# Sequence edits to a minibinder against a HEPN domain-containing protein

The binder covers a largely helical surface on a HEPN domain-containing protein from Pseudomonadota. A stretch of hydrophobic and aromatic side chains runs across this surface, bordered by charged residues and by loops. All structures and binding outcomes here are computed, with no experimental affinity data behind them.

Target sequence: MSLAALDGKARSCMGELDDHPQAFLVMARKEFDALRGMIGNPLFADEIFGFHAQQAIEKALKAWLAAQSITFPRTHDISRLLDLLEETGVDVAIFWPLVEYTVLAVQARYEAHLVDIEAPLDRAAAIADVQRLLDTVVAATEPVVVGMRKPDLL

Starting binder sequence: SKEELRRRVNEKLYEIARSIYDEGRRAGFDVPERLLEDIEYYHRHPDVDFGYEILDELKRYTQ

Modelled complex:
């Protein structure tokens, strides 16, 4: 038993460590920070940049699903995660174009090239896309202490 | 549209999977033909998730 376990506050802190949405959000922010570190450096290939953008998107969507208490499969498929969110009634229409990042991530992960990848990735647009999703997910997972939703009698 | 986006991604993933399969066979790896059947199945059924499992399996046979 650790010293922390001797304190009732330690048990409270351990419960906070089990918060699935927070864990995924931390991971998504780390990937987003990597994008900001890479944006001005041409040594990084576009598919490497796109891989980290896809990872940020995946983690953010998983945080959103976890906040909805939805079990999801182990997947990197952004379209699958968006489908699951839609099934809960969440409006994700503006995020559907993010599925295109799946291709870049697959290229990086499996060392593949497509003949139509000749245009440079718009890295600023990718950062804006990820930021927009992260802002939405943070807002959706923010606790509302006083304004808790009304009872399910509606 | 969501359907167009899904089809576009499916076509690109199919192209990647076929490239890995074809190059692996040409390089002499013993890539099971059942993986080609799976690749073709997912291509014909864009509404079914193109599983990363098929790509992972392809890499296992080409390493």
């Amino acid at each position: 038993m650790s010293l922390a376990a001797l304190d009732g506050k330690a048990r409270s802190c351990m419960g906070e460590l089990d918060d699935h949405p927070q864990a995924f959000l931390v991971m998504a922010r780390k990937e987003f920070d990597a994008l900001r570190g890479m944006i001005g450096n041409p040594l990084f290939a576009d598919e490497i940049f796109g891989f980290h953008a896809q990872q940020a998107i995946e983690k953010a969507l998983k945080a959103w699903l976890a906040a909805q208490s939805i079990t999801f499969p182990r997947t990197h498929d952004i379209s699958r995660l968006l489908d699951l969110l839609e099934e809960t009634g969440v409006d994700v229409a503006i995020f559907w174009p993010l599925v295109e990042y799946t291709v870049l991530a697959v290229q990086a992960r499996y060392e593949a090239h497509l003949v139509d990848i000749e245009a440079p990735l718009d890295r600023a647009a990718a950062i804006a896309d990820v930021q927009r999703l992260l802002d939405t997910v943070v807002a959706a997972t923010e606790p509302v202490v006083v304004g808790m939703r009304k009872p399910d009698l509606l | 549209s969501k359907e167009e986006l899904r089809r576009r991604v499916n076509e690109k993933l199919y192209e990647i999977a076929r490239s890995i399969y074809d190059e692996g066979r040409r390089a002499g790896f013993d890539v099971p033909e059942r993986l080609l059947e799976d690749i073709e199945y997912y291509h014909r059924h864009p509404d079914v998730d193109f599983g990363y499992e098929i790509l992972d399996e392809l890499k296992r046979y080409t390493q």

In the starting model, binder helix 1 runs from target Trp96 past Val103 and Val106 to Leu114, while helix 3 spans target His76, Arg80 and Tyr110. The binder has 63 residues, so every higher number below belongs to the target. Each mutant is made from and compared with the template, the best design up to that point.

## 1. I16P

I16P weakens predicted binding to the target. Binder Ile16 rests against target Val106, Ala112 and Leu114, whereas proline reaches only Val106, and neighbouring Lys12 and Leu13 also lose contacts. Proline lacks a backbone amide hydrogen, so it probably disturbs the middle of helix 1 as well as shrinking the hydrophobic contact.

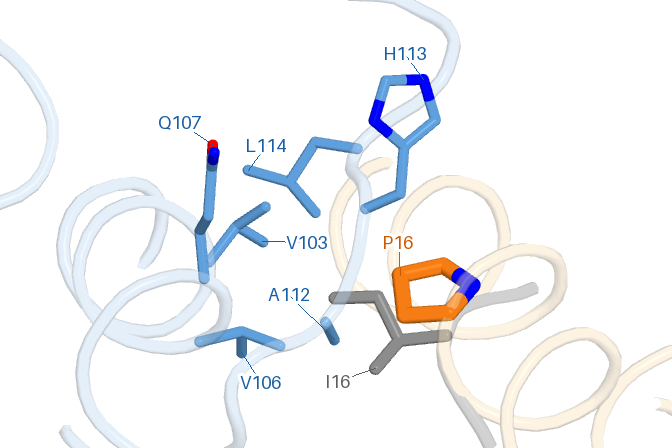
I16P is shown near target Val106, Ala112 and Leu114, with the old side chain gray, the new one orange and target residues blue. The close-ups each come from a single predicted structure, whose polar contacts are dashed; the description keeps to bonds found in a majority of the models.

## 2. L13F+I20V+D49T

With L13F+I20V+D49T introduced, the predicted affinity falls sharply. Phe13 keeps the leucine's partners, target Thr102 and Val106, while Val20 loses a faint contact with Tyr110. Thr49 removes the repulsion from target Asp77 and Asp83 but leaves Arg80. Relieving that repulsion is evidently not enough here, and the loss cannot be assigned to one edit.

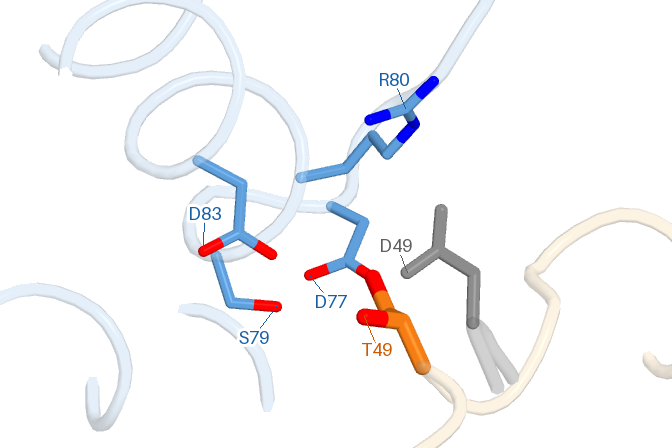
D49T is shown with target Asp77, Arg80 and Asp83.

## 3. K12Q

The K12Q mutant is expected to bind the target much as before. Glutamine lies against target Val103 and Leu114 just as lysine does, suggesting that this contact depends on the side chain's hydrocarbon stem more than its charge. The template is retained.

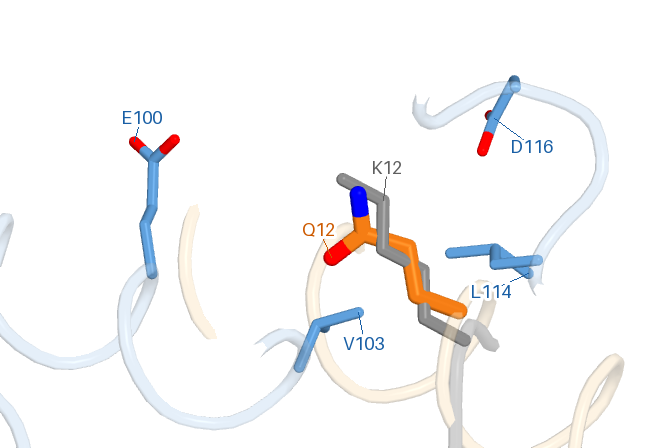
K12Q is shown with target Glu100, Val103, Leu114 and Asp116.

## 4. K59L

Carrying K59L, the binder is predicted to attach less firmly. Leucine keeps the lysine's contact with target Tyr110 and adds His113. On helix 1, however, Val9 loses target Thr102 and Lys12 loses Leu114, which may outweigh the local gain.

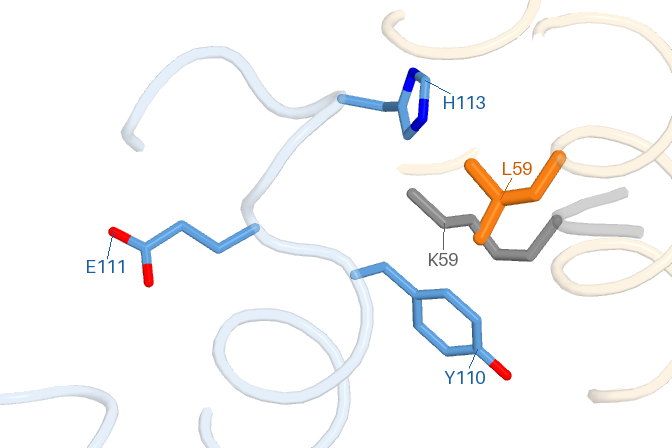
K59L is shown with target Tyr110, Glu111 and His113.

## 5. K12M+I16Y+L55F

The K12M+I16Y+L55F mutant binds far more weakly than the template in the model. Met12 keeps target Val103 but loses Leu114, and Tyr16 trades Ala112 and Leu114 for Gln107. Phe55 touches Val106 and Tyr110 as the leucine does. Release of the target's Leu114 loop is a plausible cause, though no edit is isolated.

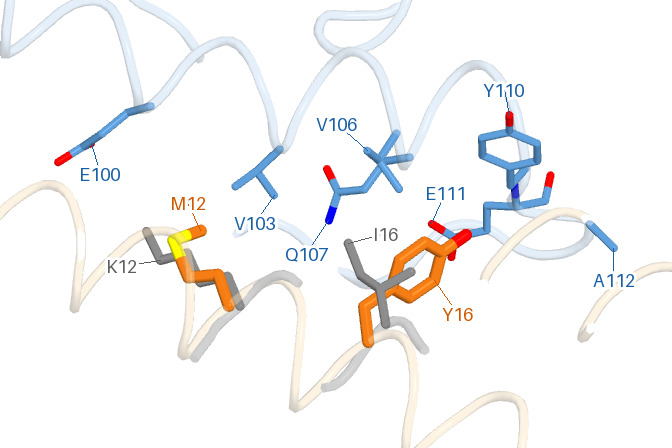
I16Y and K12M are shown with target Val103, Val106, Gln107 and Ala112.

## 6. L5P

L5P strengthens predicted binding to the target. Proline keeps the leucine's contacts with target Trp96 and Pro97 and gives up Glu100, so the contacts alone do not explain the gain. Proline is generally easier to accommodate near the start of a helix than in its middle, and its ring may sit well against tryptophan. This mutant becomes the template.

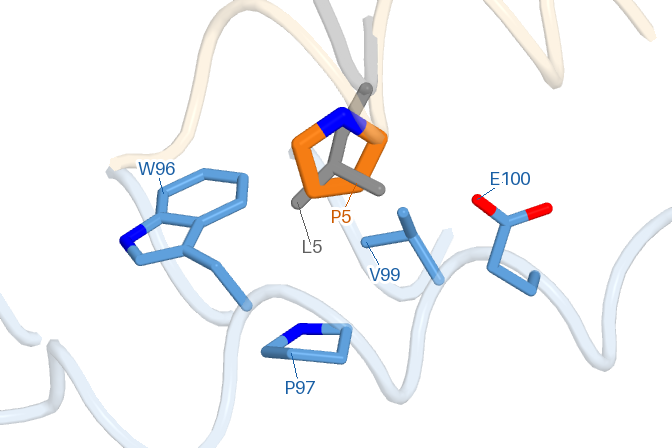
L5P is shown with target Trp96, Pro97, Val99 and Glu100.

## 7. P5A+E15S+Y52W

With P5A+E15S+Y52W introduced, the computed affinity falls. Ala5 only grazes target Trp96 and leaves Pro97. In this template Glu15 lies against target Leu114 and Val115 and hydrogen-bonds to the Val115 backbone, almost all of which serine loses. Trp52 exchanges target Arg109 for Thr102. Thinner contact at positions 5 and 15 may explain the result, but the tryptophan could also contribute.

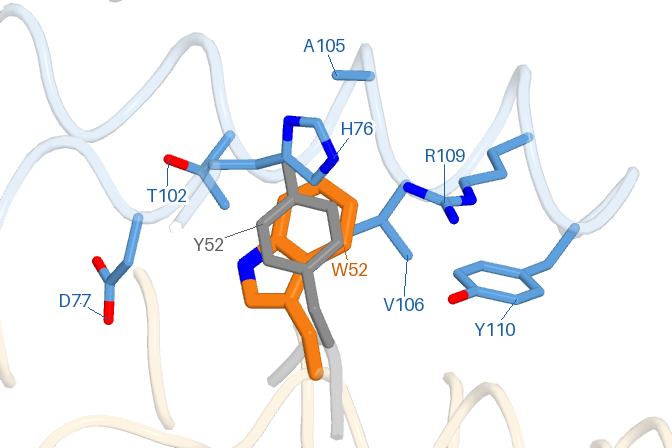
Y52W is shown with target His76, Thr102, Val106, Arg109 and Tyr110.

## 8. R8K+D49E+D56A

The R8K+D49E+D56A mutant is predicted to bind far more loosely. Lys8 loses the arginine's salt bridge to target Glu100, and Ala56 loses the hydrogen bond to Tyr110. Glu49 gains hydrogen bonds to target Thr75 and the His76 backbone, but drops this template's salt bridge to Arg80 and stays near acidic Asp77. The polar losses probably add up.

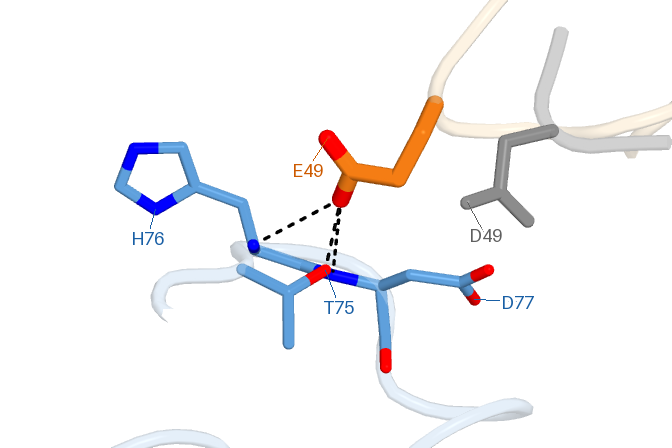
D49E is shown with target Thr75, His76 and Asp77, with the old binder laid onto the new pose.

## 9. E15I

Carrying E15I, the binder is expected to attach less firmly. Isoleucine still touches target Leu114, but it loses Val115 and its side chain cannot form the glutamate's hydrogen bond to that residue's backbone. The missing bond is a likely cost in this template.

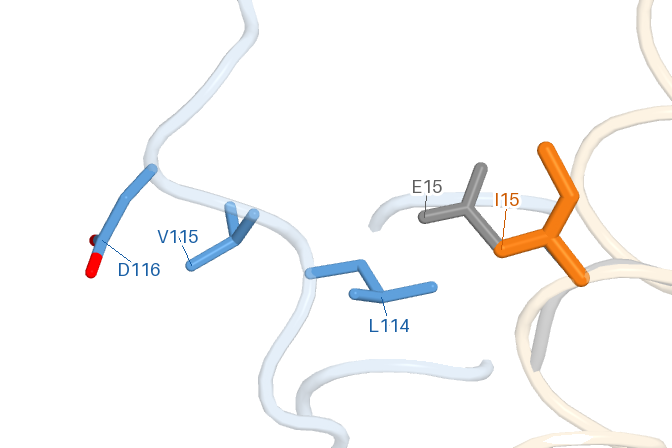
E15I is shown with target Leu114, Val115 and Asp116.

## 10. R8Y+D49N+L55E

The R8Y+D49N+L55E mutant binds more weakly than the template in the model. Tyr8 and Asn49 remain against target Glu100 and Arg80, respectively, but lack the charges for salt bridges. Glu55 pairs with target Arg109 instead of covering Val106 and Tyr110. The binder shifts, and its Tyr52 leaves His76 and Val106, so the new ion pair seems a poor exchange.

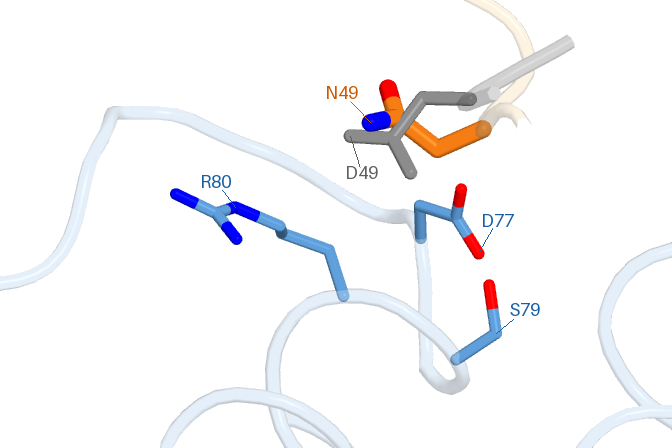
D49N is shown with target Asp77, Ser79 and Arg80.

## 11. R18K+I20Y+G51A

R18K+I20Y+G51A strengthens predicted binding to the target. Tyr20 reaches target Ala112, whereas the isoleucine has no lasting contact. Positions 18 and 51 stay off the interface, although alanine may stabilize helix 3 better than glycine. Either effect could help, and this mutant does not separate them. All three edits enter the template.

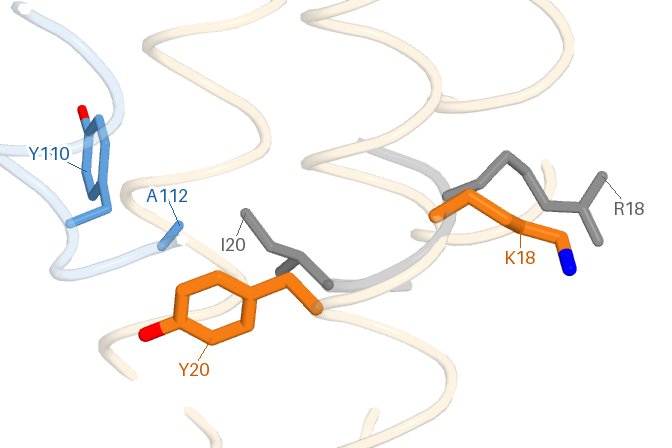
I20Y and R18K are shown with target Tyr110 and Ala112.

## 12. P5H

With P5H introduced, the predicted affinity holds steady. Histidine keeps the proline's contacts with target Trp96 and Pro97 and adds a hydrogen bond to Glu100, while binder Lys2 loses its salt bridge to Asp83. Either ring appears to suit this site, and the template keeps proline.

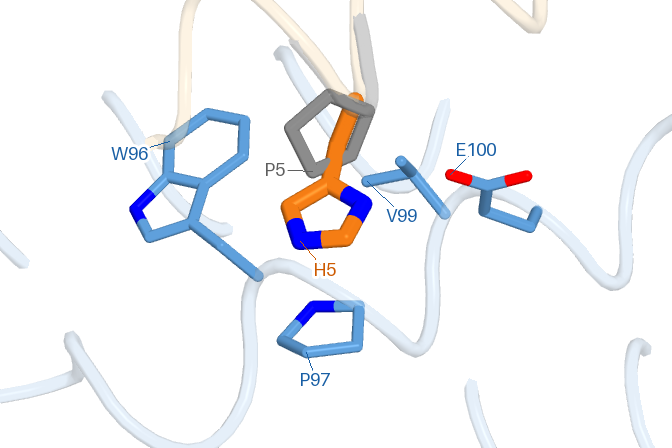
P5H is shown with target Trp96, Pro97, Val99 and Glu100.

## 13. D47W

The D47W mutant is expected to bind about as before. Asp47, in a binder loop, pairs with target Arg80 but also lies near the like charge of Asp77. Tryptophan makes no lasting target contact, so the lost attraction and lost repulsion may roughly cancel. The edit is not carried forward.

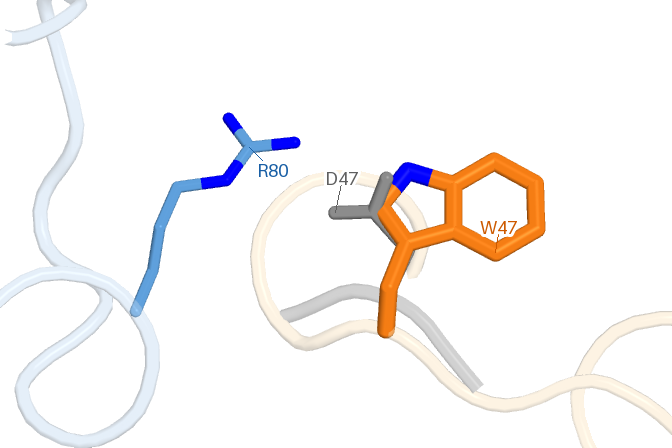
D47W is shown with target Arg80.

## 14. E15I

Carrying E15I, the current template is predicted to attach with about equal firmness. Here Glu15 merely sits near the like charge of target Asp116, and isoleucine replaces this with a contact to Leu114. Unlike in mutant 9, there is no bond to Val115 to lose, which may explain the different outcome. The template keeps Glu15.

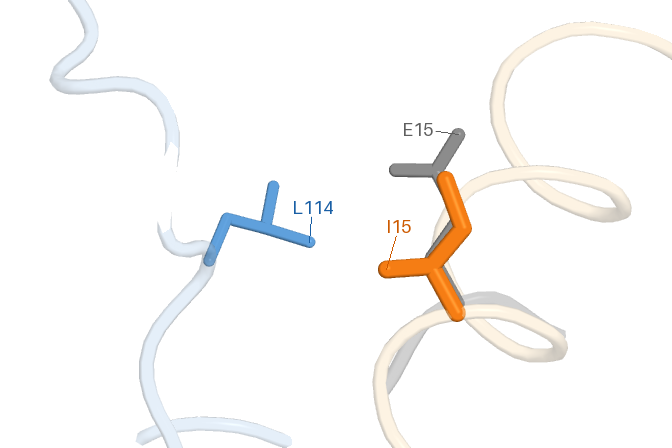
E15I is shown with target Leu114.

## 15. E15Q

The E15Q mutant binds about as strongly as the template in the model. Glutamine removes the charge near target Asp116 and only brushes Leu114. That repulsion seems to cost little, and the template is unchanged.

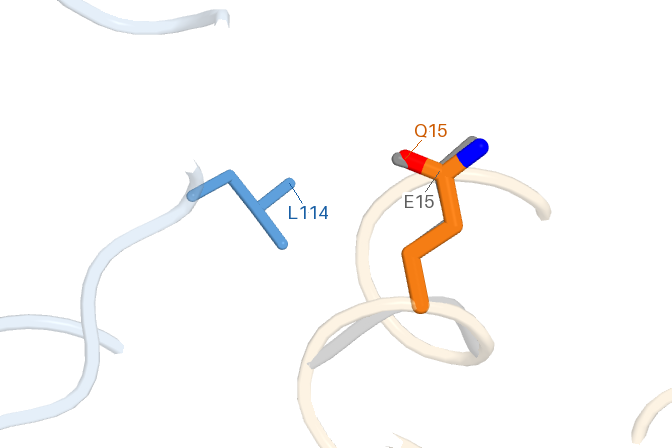
E15Q is shown with target Leu114.

## 16. V48A+D49E+L55R

V48A+D49E+L55R greatly weakens predicted binding. Ala48 keeps little of the valine's contact with target Asp77. Glu49 retains a hydrogen bond to target Thr75 but loses those the aspartate makes with the His76 backbone and Arg80. Arg55 bonds to the target's Ala105 backbone and lies against Val106 and Tyr110. The binder shifts and helix 1 loses Pro97 and Thr102, suggesting that the remodelled helix 3 unseats it.

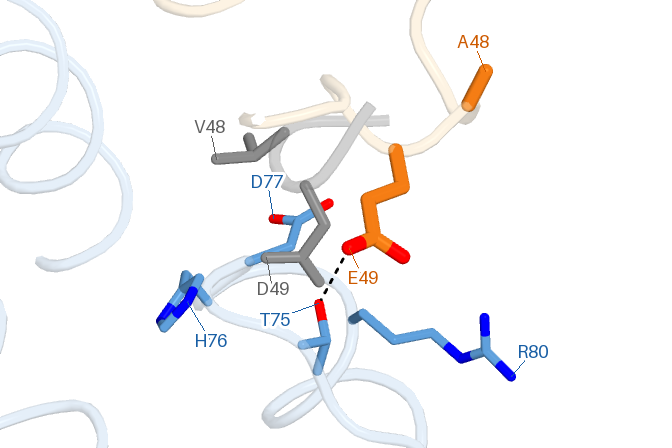
D49E and V48A are shown with target Thr75, His76, Asp77 and Arg80, with the old binder laid onto the new pose.

## 17. R8K+I16P+V48F

With R8K+I16P+V48F introduced, the computed affinity falls steeply. Lys8 preserves the salt bridge to target Glu100, and Phe48 extends beyond Asp77 to Thr102 and Val106. Pro16 trades Val106 for His113, while binder Val9 and Leu13 lose Val103 and Val106, respectively. Proline is a likely contributor given mutant 1, though the bulky phenylalanine may add to the loss.

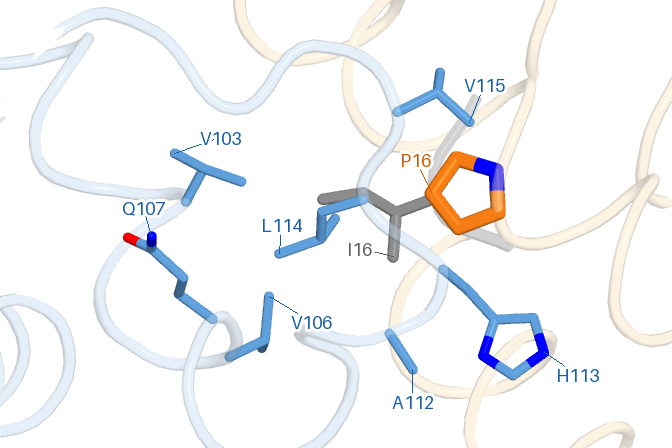
I16P is shown with target Val103, Val106, His113 and Leu114.

## 18. K2Y+R8H+V9D

The K2Y+R8H+V9D mutant is predicted to bind more loosely. Tyr2 keeps target Trp96 and adds Ala93 but forfeits salt bridges to Asp83 and Glu86, and His8 loses Glu100. Asp9 bonds to the Glu100 backbone but leaves Val99 and Thr102, and binder Pro5 parts from Trp96 and Pro97. Lost ion pairs and a charge on a hydrophobic patch probably both count.

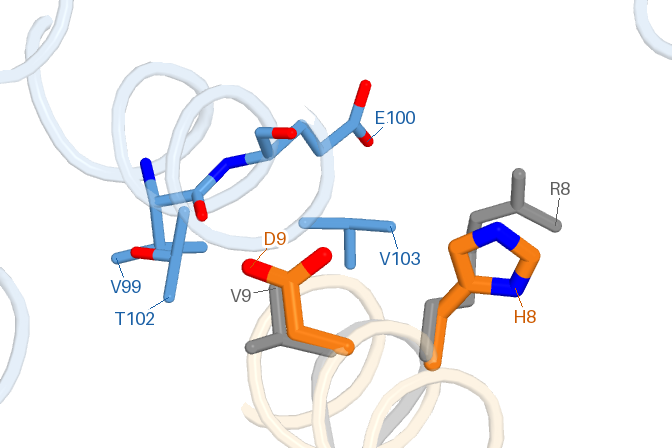
V9D and R8H are shown with target Val99, Glu100, Thr102 and Val103.

## 19. K2N+E15L+Y52L

Carrying K2N+E15L+Y52L, the binder is expected to attach about as firmly as the template. Asn2 keeps target Trp96 without the lysine's salt bridges, and Leu15 removes the charge near Asp116. Leu52 retains His76 and a backbone hydrogen bond to Tyr110 but loses packing against Val106, Arg109 and Tyr110. The contacts do not explain why these losses cost so little. The template is retained.

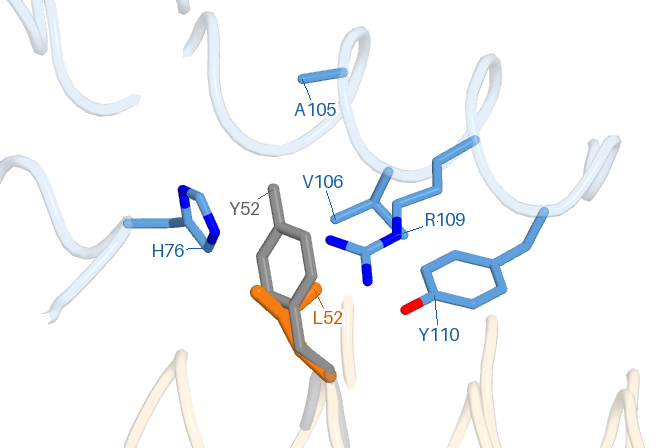
Y52L is shown with target His76, Val106, Arg109 and Tyr110.

## The final design

The best design is mutant 11, which carries L5P+R18K+I20Y+G51A. It is predicted to bind far better than the starting binder, and its interface is modelled with confidence.

Final binder sequence: SKEEPRRRVNEKLYEIAKSYYDEGRRAGFDVPERLLEDIEYYHRHPDVDFAYEILDELKRYTQ

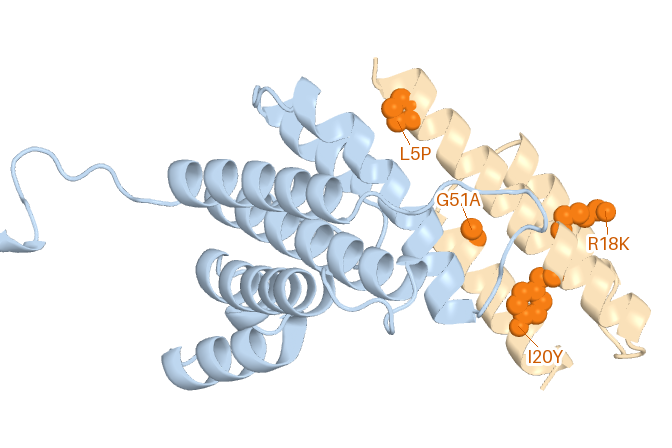
The final complex is shown with the target pale blue, the binder pale orange and the side chains that differ from the start as orange spheres.

## What the target wants from a binder

The predictions favor an unbroken helix 1 with hydrophobic side chains along the target's nonpolar stretch. Proline or histidine at binder position 5 suits target Trp96 and Pro97, while Val9, Leu13 and Ile16 cover the surface from Val99 through Val106 to Leu114. Tyr20 extends this face to Ala112, although its benefit is seen only together with Lys18 and Ala51.

Among polar contacts, the predictions favor keeping binder Arg8 opposite target Glu100, Asp49 beside Thr75, His76 and Arg80, and Asp56 against Arg109 and Tyr110, with nonpolar Leu55 also on Tyr110. Every mutant altering one of these is predicted to bind worse, but always with other edits present. Binder positions 2, 12, 47 and 52 each accept at least one substitute, and position 15 is tolerant where it has no hydrogen bond to lose.

The clearest edits to avoid are proline at position 16 and leucine in place of Lys59. Charges at positions 9 and 55 are also suspect, on evidence from combined edits only. Neither an added contact nor the removal of a like charge is enough by itself to raise the predicted affinity.